# Antibody variants against a Neptunomonas phosphohistidine phosphatase

Target, phosphohistidine phosphatase from Neptunomonas: MLILMRHGEAGWDASSDRERVLTEAGIAYIDRQITHYQQSLLSIEKIISSSYARAKQTASQVHSIIPEAQWVIDDRWSPDAPLSDAIAALEEHWVDNLLVVTHQPLIGYAVPFLAEGVVHTPEPLLPGQLVVLDLLWPASASAIRLSL

Starting antibody Fv, numbered sequentially along each chain: VH: DVQLQESGPSLVKPSQTLSLTCSVTGDSISSKFWSWIRKFPGNRLEYMGFVQNPRSLYYNPSLKSRISITRDTSKNQYYLDLNSVTTEDTATYYCANRLLNYWGQGTLVTVSA VL: DIVLTQSPATLSVTPGNSVSLSCRASQSVGTSLHWYQQKSHESPRLLIKYASKSVSGIPSRFSGSGSGTDFTLSINSVETEDFGMYFCQQSIGKLSTFGGGTKLEIK

A model of the two together, with the target as the first chain:
């Protein structure tokens, strides 16, 4: 199982994009997402996030309910990373139950690539939304989207 | 010790492009947000927008079709271009960081026929 | 756009007296409201950040309070160097907006 999650809503009170932090509303929405998807999130063995403040905050909120999960920082899942680097990061860190906390547009390319093998337009995901994918290995069209 | 300094023409004719440069010393402009603000006669301040890089920038919707904010990291400078100016664009123009705790001295630009 | 309404427009004060300046937002800005002083021919100077947080190098006679839509800048025992314009600024979104200002002048 792979869960791809976009970071929560972040503010613009920051000296750089990398330092933008979650808003109060973003934090609250992530808490609701954790409650709604708790059964799937409790099975996660490893979390990958970018080094961006908003991604780390989102990952930290999820990690609080699964403190035994390994948490790895990998900027191949940063906003501007090419999809091929992001997939290489999945291969390197692969475990049966993996969560990635990342950014648009990258997440919007990753989901349809893994599910349908399509890469020409990014799928829209709102801040804090996630997709649950059933797959054995991160390859083109290797995943089934799970409805939860 | 971050310092910002505006430079450019003090007089621009209507319909022309207003072009300003902000020179930054004491910090690199790379990987940070940098702002333009203007103050009209009568003390009204207007936030014009910010730039970090071509994929991470913002323009005030009131100026969107006319404004461009760009940068040159090798010169440690960022720029304001405002197209199709009118006398309503007469103001003192400031460069500043995103958090607005470091400001340039400001430059008065008069738009007059 | 979030409109910030400052009152009064002009405030005349005798040095040594205390004053309060008001800023009201058209919608909640949480604590993302900041206060600036601008003297003639100078750039704006940040006085108070995030409604009530002190700024290094600013005299302790300046203080701020409020959250949401109603904010106050207080100056205890105004000094002659304090005369000038005061602006509030909100930063909750990409578009910052400023209040119309309060002119603080000698009575």
């Amino acid at each position: 199982m792979l869960i791809l999650m976009r970071h929560g809503e972040a503010g613009w009170d920051a000296s750089s994009d990398r330092e933008r932090v979650l808003t109060e509303a973003g934090i609250a929405y992530i808490d609701r997402q954790i409650t709604h998807y708790q059964q799937s999130l409790l099975s996660i063995e490893k979390i990958i996030s970018s080094s961006y403040a908003r991604a780390k905050q989102t990952a930290s909120q999820v990690h609080s309910i699964i403190p035994e999960a390994q948490w790895v920082i990998d900027d191949r899942w940063s906003p501007d990373a090419p999809l091929s680097d992001a997939i290489a990061a999945l291969e390197e860190h692969w475990v049966d139950n993996l969560l990635v906390v990342t950014h648009q547009p990258l997440i919007g390319y990753a989901v349809p690539f893994l599910a349908e093998g399509v890469v020409h337009t990014p799928e829209p995901l709102l801040p804090g939304q996630l997709v649950v994918l059933d797959l054995l290995w991160p390859a083109s069209a290797s995943a089934i989207r799970l409805s939860l | 010790d971050v310092q910002l300094q505006e430079s450019g023409p003090s007089l621009v004719k209507p319909s022309q492009t207003l072009s300003l440069t902000c020179s930054v010393t004491g910090d690199s402009i790379s990987s940070k947000f940098w702002s333009w603000i203007r103050k009209f006669p009568g003390n009204r301040l207007e936030y014009m927008g910010f730039v970090q890089n071509p994929r991470s920038l913002y323009y005030n919707p009131s100026l969107k079709s006319r404004i461009s904010i760009t940068r040159d990291t090798s010169k440690n400078q960022y720029y304001l271009d405002l197209n199709s100016v009118t006398t309503e664009d007469t103001a003192t123009y400031y460069c500043a960081n995103r958090l607005l705790n470091y400001w340039g001295q400001g430059t008065l630009v008069t738009v007059s026929a | 756009d979030i409109v910030l309404t400052q009152s009064p427009a002009t405030l005349s004060v005798t040095p040594g007296n205390s004053v309060s300046l008001s800023c009201r937002a058209s919608q909640s800005v949480g604590t993302s409201l900041h206060w600036y002083q601008q003297k003639s021919h100078e750039s704006p100077r940040l006085l108070i950040k995030y409604a009530s947080k002190s700024v290094s190098g600013i005299p302790s006679r300046f203080s701020g309070s409020g959250s949401g839509t109603d904010f106050t800048l207080s100056i205890n025992s105004v000094e002659t160097e304090d005369f000038g314009m005061y602006f509030c600024q909100q930063s909750i979104g990409k578009l910052s907006t400023f209040g119309g200002g309060t002119k603080l002048e000698i009575k």

Every structure and binding outcome here was computed, and none was measured.

## The heavy loops and light CDR3

The first variant changed heavy Arg55 to Tyr and heavy Leu99 to Arg. Relative to the starting design, it was predicted to strongly disfavor complex formation. Arg55 had formed a salt bridge with the target's Asp80, which neutral tyrosine cannot do, and Leu99 had rested against the target's Ala14 and Ser15. The variant could not be placed reliably, so its contacts were unknown.

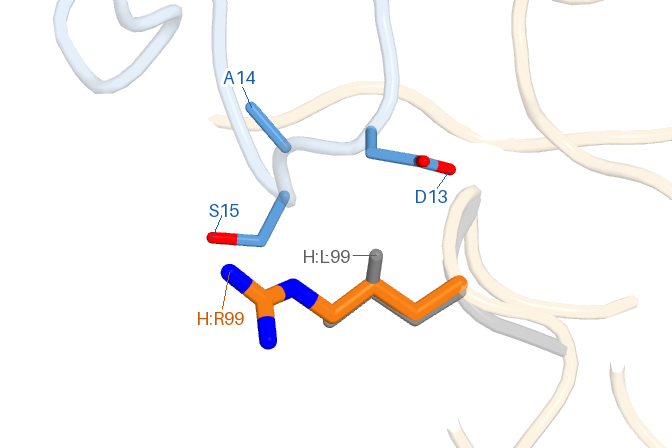
Heavy Leu99 to Arg, overlaid on the earlier pose near target Asp13, Ala14 and Ser15, with the old side chain gray, the new one orange and the target blue. Dashes in these pictures mark polar contacts in a single prediction; the text follows the consensus of the predictions, so the two can differ.

Next came heavy Arg98 to Tyr and light Ser91 to Tyr. The computed verdict was greatly reduced binding. Arg98 had hydrogen-bonded to the backbone of the target's Trp12, and Ser91 to its Asp13. No dependable pose emerged, but rigid rings may have been poor substitutes for these polar contacts.

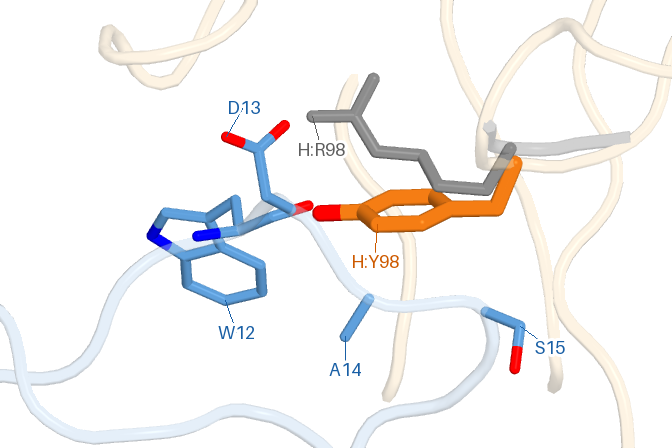
Heavy Arg98 to Tyr, overlaid on the earlier pose beside target Trp12 through Ser15.

With light Ile92 to Leu and light Gly93 to Ala, the modelled grip was tighter than before. Leu92 grazed the target's Trp12, where isoleucine had made no lasting contact, and position 93 brushed the same residue before and after. Such faint contacts hardly explained the gain, though a subtle change in loop shape might have. Both mutations were kept, making this the best design so far.

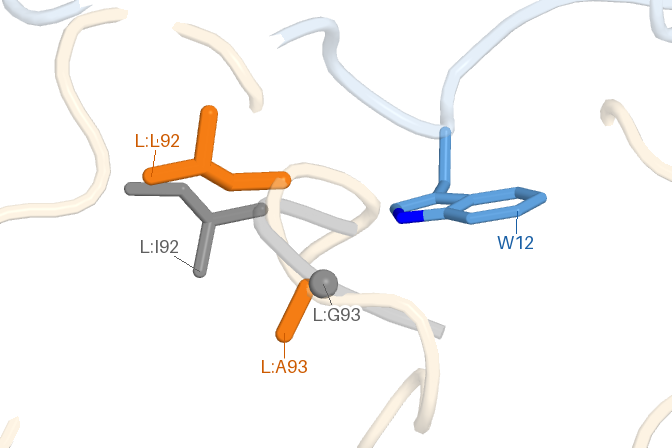
Light Ile92 to Leu and Gly93 to Ala beside target Trp12.

Heavy Arg55 to Leu with heavy Leu99 to Arg was predicted to be unfavorable. Leu55 lost the salt bridge and only skimmed the target's Asp80. Arg99 stayed against the target's Ala14 and hydrogen-bonded to its Ser15, but gave up leucine's contact with Asp13. The new bond apparently did not repay these losses.

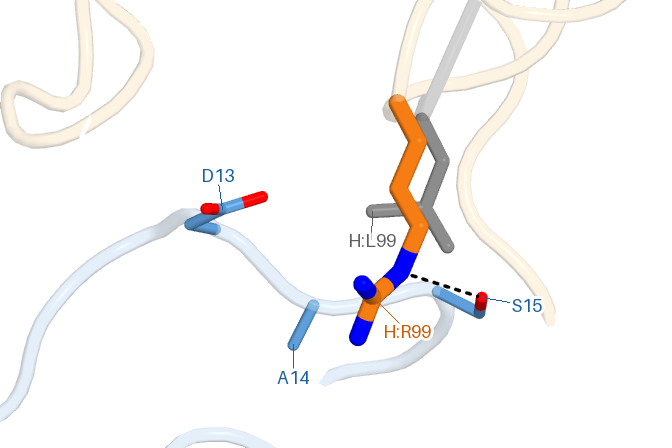
Heavy Leu99 to Arg beside target Asp13, Ala14 and Ser15.

Relative to the best design so far, heavy Arg55 to Glu with light Thr31 to Lys seemed to disfavor the modelled complex. Glu55 no longer engaged the target's Asp80, as expected when an acid replaces a base opposite another acid. Light position 31 made no consistent contact with either side chain, so the lost salt bridge was the likelier cause.

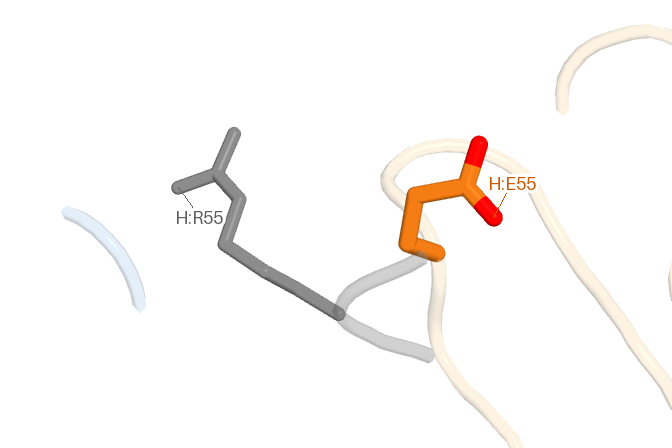
Heavy Arg55 to Glu, with the old binder overlaid on the new pose and no target residue close enough to draw.

## Around the target's Trp12 and Asp13

For light Ser32 to Asn and light Ala93 to Leu, the predicted verdict was reduced binding. Ser32 had hydrogen-bonded to the target's Asp13, whereas Asn32 only brushed it. Asparagine can donate hydrogen bonds too, but its longer side chain may have fitted poorly here. Leu93, despite its added bulk, touched the target's Trp12 as faintly as alanine had.

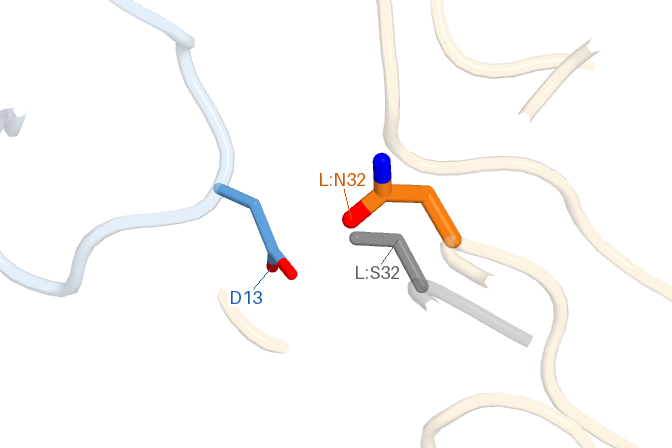
Light Ser32 to Asn beside target Asp13.

The variant with heavy Phe33 to Trp and light Ser91 to Glu had a far looser computed grip. Trp33 preserved phenylalanine's contacts with the target's Trp12, Ser15, Ser16, Asp17 and Arg20. Glu91 made a backbone hydrogen bond with the target's Asp13 but also brought a negative charge against it, a plausible source of repulsion. Heavy Gln52 lost its hydrogen bond to the backbone of the target's Asp17. New contacts, from heavy Lys32 to the target's Ser15 and light His34 to its Asp13, did not appear to compensate.

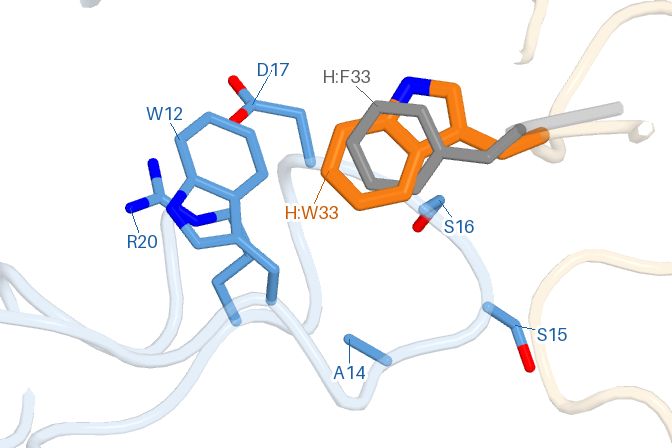
Heavy Phe33 to Trp among target Trp12, Ala14 through Asp17, and Arg20.

Heavy Phe33 to Arg with heavy Arg98 to Trp was computed to be highly unfavorable. The pair removed both the broadly contacting phenyl ring and the arginine that bonded to the backbone of the target's Trp12. With no trustworthy pose, the two effects could not be separated.

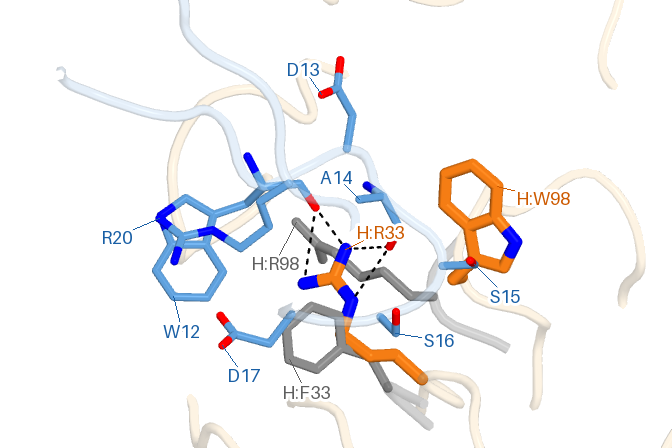
Heavy Phe33 to Arg and Arg98 to Trp, with target Trp12 through Asp17 and Arg20.

Heavy Phe33 to Lys with heavy Ser56 to Arg was predicted to weigh heavily against complex formation. Ser56 had only grazed the target's Asp17, so Phe33 had more to lose. The variant's placement was uncertain, but a flexible, charged lysine would poorly replace a flat ring, especially near the target's positive Arg20.

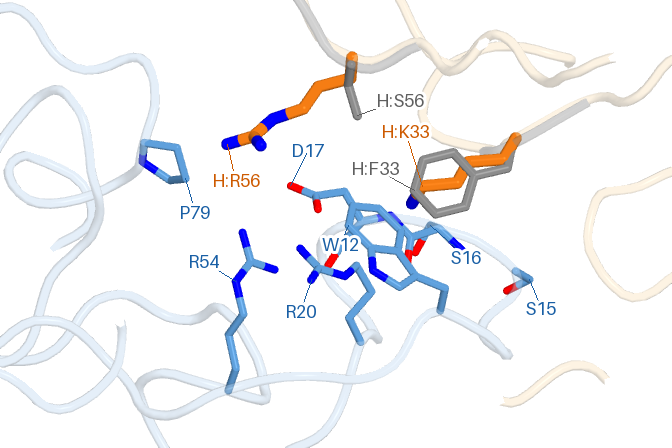
Heavy Phe33 to Lys and Ser56 to Arg, overlaid on the earlier pose with target Trp12, Ser15 through Asp17, Arg20, Arg54 and Pro79.

The modelled verdict on heavy Ser31 to Ile with light Ser32 to Glu was much weaker binding. Heavy Ser31 had made only glancing contact with the target's Ser16, while light Ser32 had hydrogen-bonded to its Asp13. No reliable pose resulted, though replacing that donor with an acid could again have set like charges together.

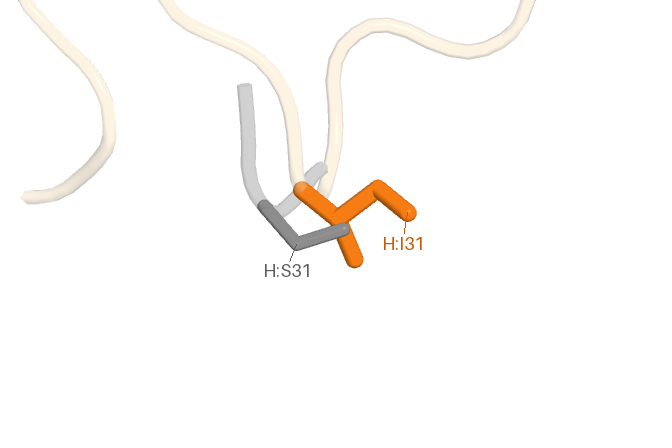
Heavy Ser31 to Ile, overlaid on the earlier pose, with no target residue close enough to draw.

With heavy Phe33 to Leu and light Ser32 to Pro, the predicted grip was looser. Leu33 held on to the target's Ser15 and Ser16 but no longer reached Trp12, Asp17 or Arg20, suggesting that hydrophobicity alone could not replace the ring. Pro32 lay against the target's Asp13 without donating a hydrogen bond. Heavy Lys32 gained contact with the target's Ser15, and light Ser91 a backbone bond with its Asp13, apparently too little to make up the difference.

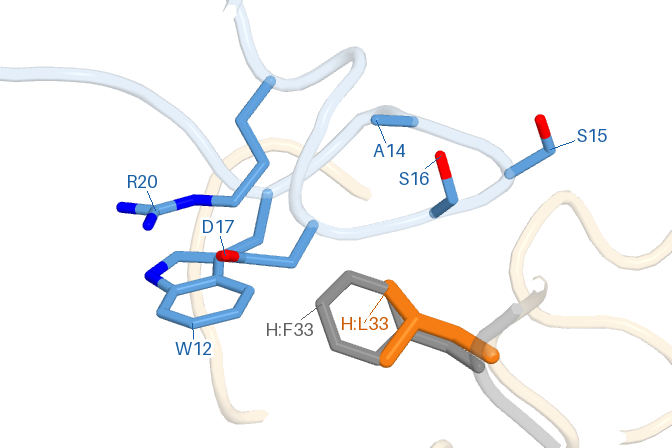
Heavy Phe33 to Leu among target Trp12, Ala14 through Asp17, and Arg20.

Heavy Ser56 to Leu with light Ser32 to Thr was predicted to be favorable. Leu56 settled against the target's Asp17, which serine had only grazed. Thr32 traded serine's hydrogen bond for close contact with the target's Asp13, while light His34 and the backbone of light Ser91 gained hydrogen bonds to that residue. Heavy Arg55 fitted less closely against the target's Asp80 but kept its salt bridge. A better arrangement around Asp13 may have outweighed the lost serine bond, and both mutations were carried forward.

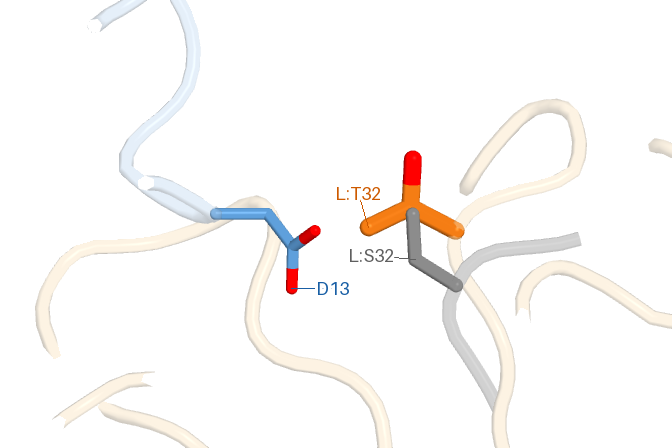
Light Ser32 to Thr beside target Asp13.

## The target's Glu24 helix and the neighboring loop

Relative to the best design so far, light Gly30 to Glu with light Ser91 to Gly seemed to favor the computed complex. Gly30 had scarcely reached the target's Glu24. Glu30 lay against the target's Thr23 and Glu24 and hydrogen-bonded to the backbone of Glu24 and Ala25. Exposed amides at the start of a helix suit a carboxylate, which may have offset the nearby negative charge of Glu24. Gly91 kept only the backbone bond to the target's Asp13, and light Leu92 gained contact with its Thr23. Both mutations were retained.

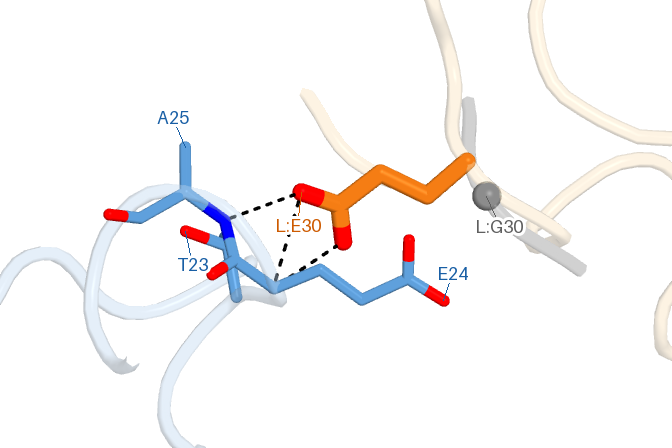
Light Gly30 to Glu beside target Thr23, Glu24 and Ala25.

For heavy Phe50 to Tyr and heavy Arg98 to Leu, the predicted verdict was sharply reduced binding. Both original residues had pressed against the target's Trp12, with Arg98 also bonding to its backbone. Leucine's side chain cannot supply that bond, and tyrosine's hydroxyl might have crowded the site, but the pose was too uncertain to tell.

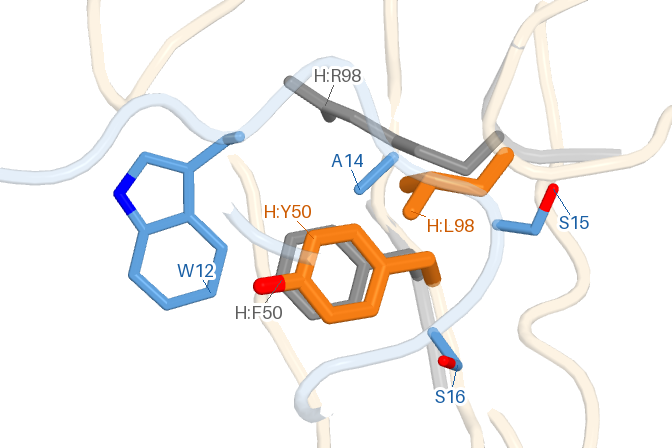
Heavy Phe50 to Tyr and Arg98 to Leu, overlaid on the earlier pose with target Trp12 and Ala14 through Ser16.

Light Glu30 to Lys with light Leu92 to Phe loosened the modelled grip. Lys30 formed a salt bridge with the target's Glu24 but gave up the bonds to the helix backbone. Phe92 lost leucine's contact with the target's Thr23 and its backbone bond with Trp12. Light His34 and Gly91 also lost their bonds to the target's Asp13, and heavy Arg98 its close fit against Trp12, although heavy Leu99 regained the target's Ser15. Pairing opposite charges apparently could not make up for the disrupted network.

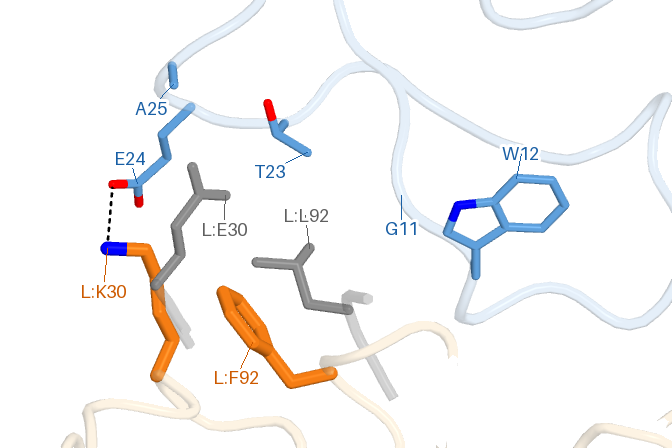
Light Glu30 to Lys and Leu92 to Phe, with target Gly11, Trp12 and Thr23 through Ala25.

## Heavy-chain contacts from Trp12 to Arg20

Heavy Leu56 back to Ser with heavy Leu99 to Ile had essentially no predicted effect, and neither mutation was kept. Ile99 met the target's Asp13 and Ala14 just as leucine had, while Ser56 returned to brushing its Asp17. This hinted that light Thr32 had mattered more than heavy Leu56 in their shared gain, although Ile99 could have masked a loss.

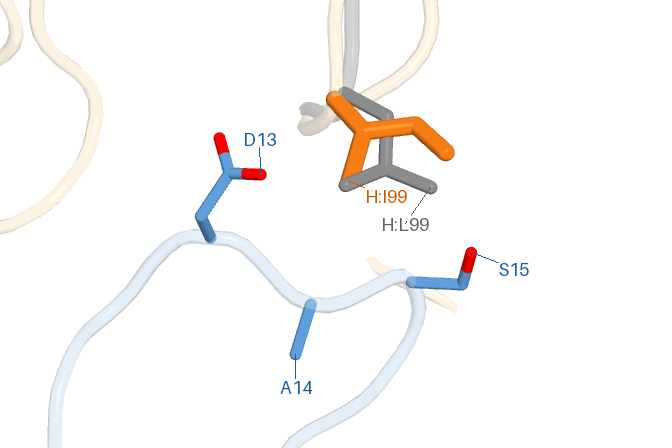
Heavy Leu99 to Ile beside target Asp13, Ala14 and Ser15.

Relative to the best design so far, heavy Phe33 to Val with heavy Arg98 to His was predicted to strongly disfavor complex formation. No credible pose was found. Both replacements were shorter, so valine probably could not span the target's Trp12 to Arg20 surface, and histidine may have fallen short of the Trp12 backbone.

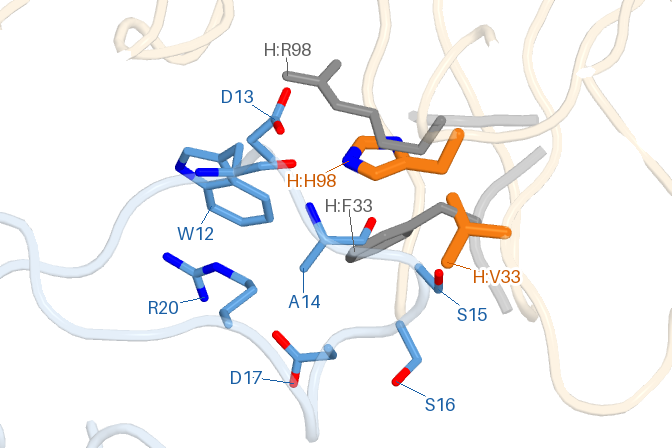
Heavy Phe33 to Val and Arg98 to His, overlaid on the earlier pose with target Trp12 through Asp17 and Arg20.

## What this target wants from a binder

The best design overall carried heavy Ser56 to Leu and light Gly30 to Glu, Ser32 to Thr, Ser91 to Gly, Ile92 to Leu and Gly93 to Ala. It was predicted to bind far better than the start, with a confidently modelled interface.

Final sequence: VH: DVQLQESGPSLVKPSQTLSLTCSVTGDSISSKFWSWIRKFPGNRLEYMGFVQNPRLLYYNPSLKSRISITRDTSKNQYYLDLNSVTTEDTATYYCANRLLNYWGQGTLVTVSA VL: DIVLTQSPATLSVTPGNSVSLSCRASQSVETTLHWYQQKSHESPRLLIKYASKSVSGIPSRFSGSGSGTDFTLSINSVETEDFGMYFCQQGLAKLSTFGGGTKLEIK

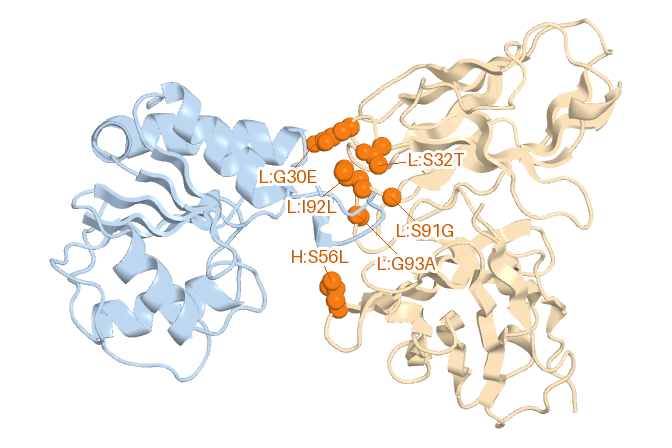
The whole final complex, with the target pale blue, the binder pale orange and side chains that differ from the start as orange spheres.

Because mutations came in pairs, each individual preference remained an inference. The predictions favored keeping heavy Phe33 across the target's Trp12 to Arg20 stretch, heavy Arg98 at the Trp12 backbone and heavy Arg55 opposite Asp80. Every variant that replaced one of these fared worse. Heavy Phe50 and light Lys94 also flanked the target's Trp12, and heavy Gln52 bonded to the backbone of its Asp17. Heavy position 99 appeared to accept leucine or isoleucine, and position 56 leucine or serine.

On the light chain, the predictions favored compact, uncharged Thr32 and Gly91 around the target's Asp13, with His34 and Tyr50 supplying hydrogen bonds. They also favored Leu92 with Ala93 near the target's Trp12, and Glu30 at the helix backbone of its Glu24 and Ala25. They argued against acids facing Asp13 or Asp80, bulky residues at light position 91, and trading backbone hydrogen bonds for a salt bridge at Glu24.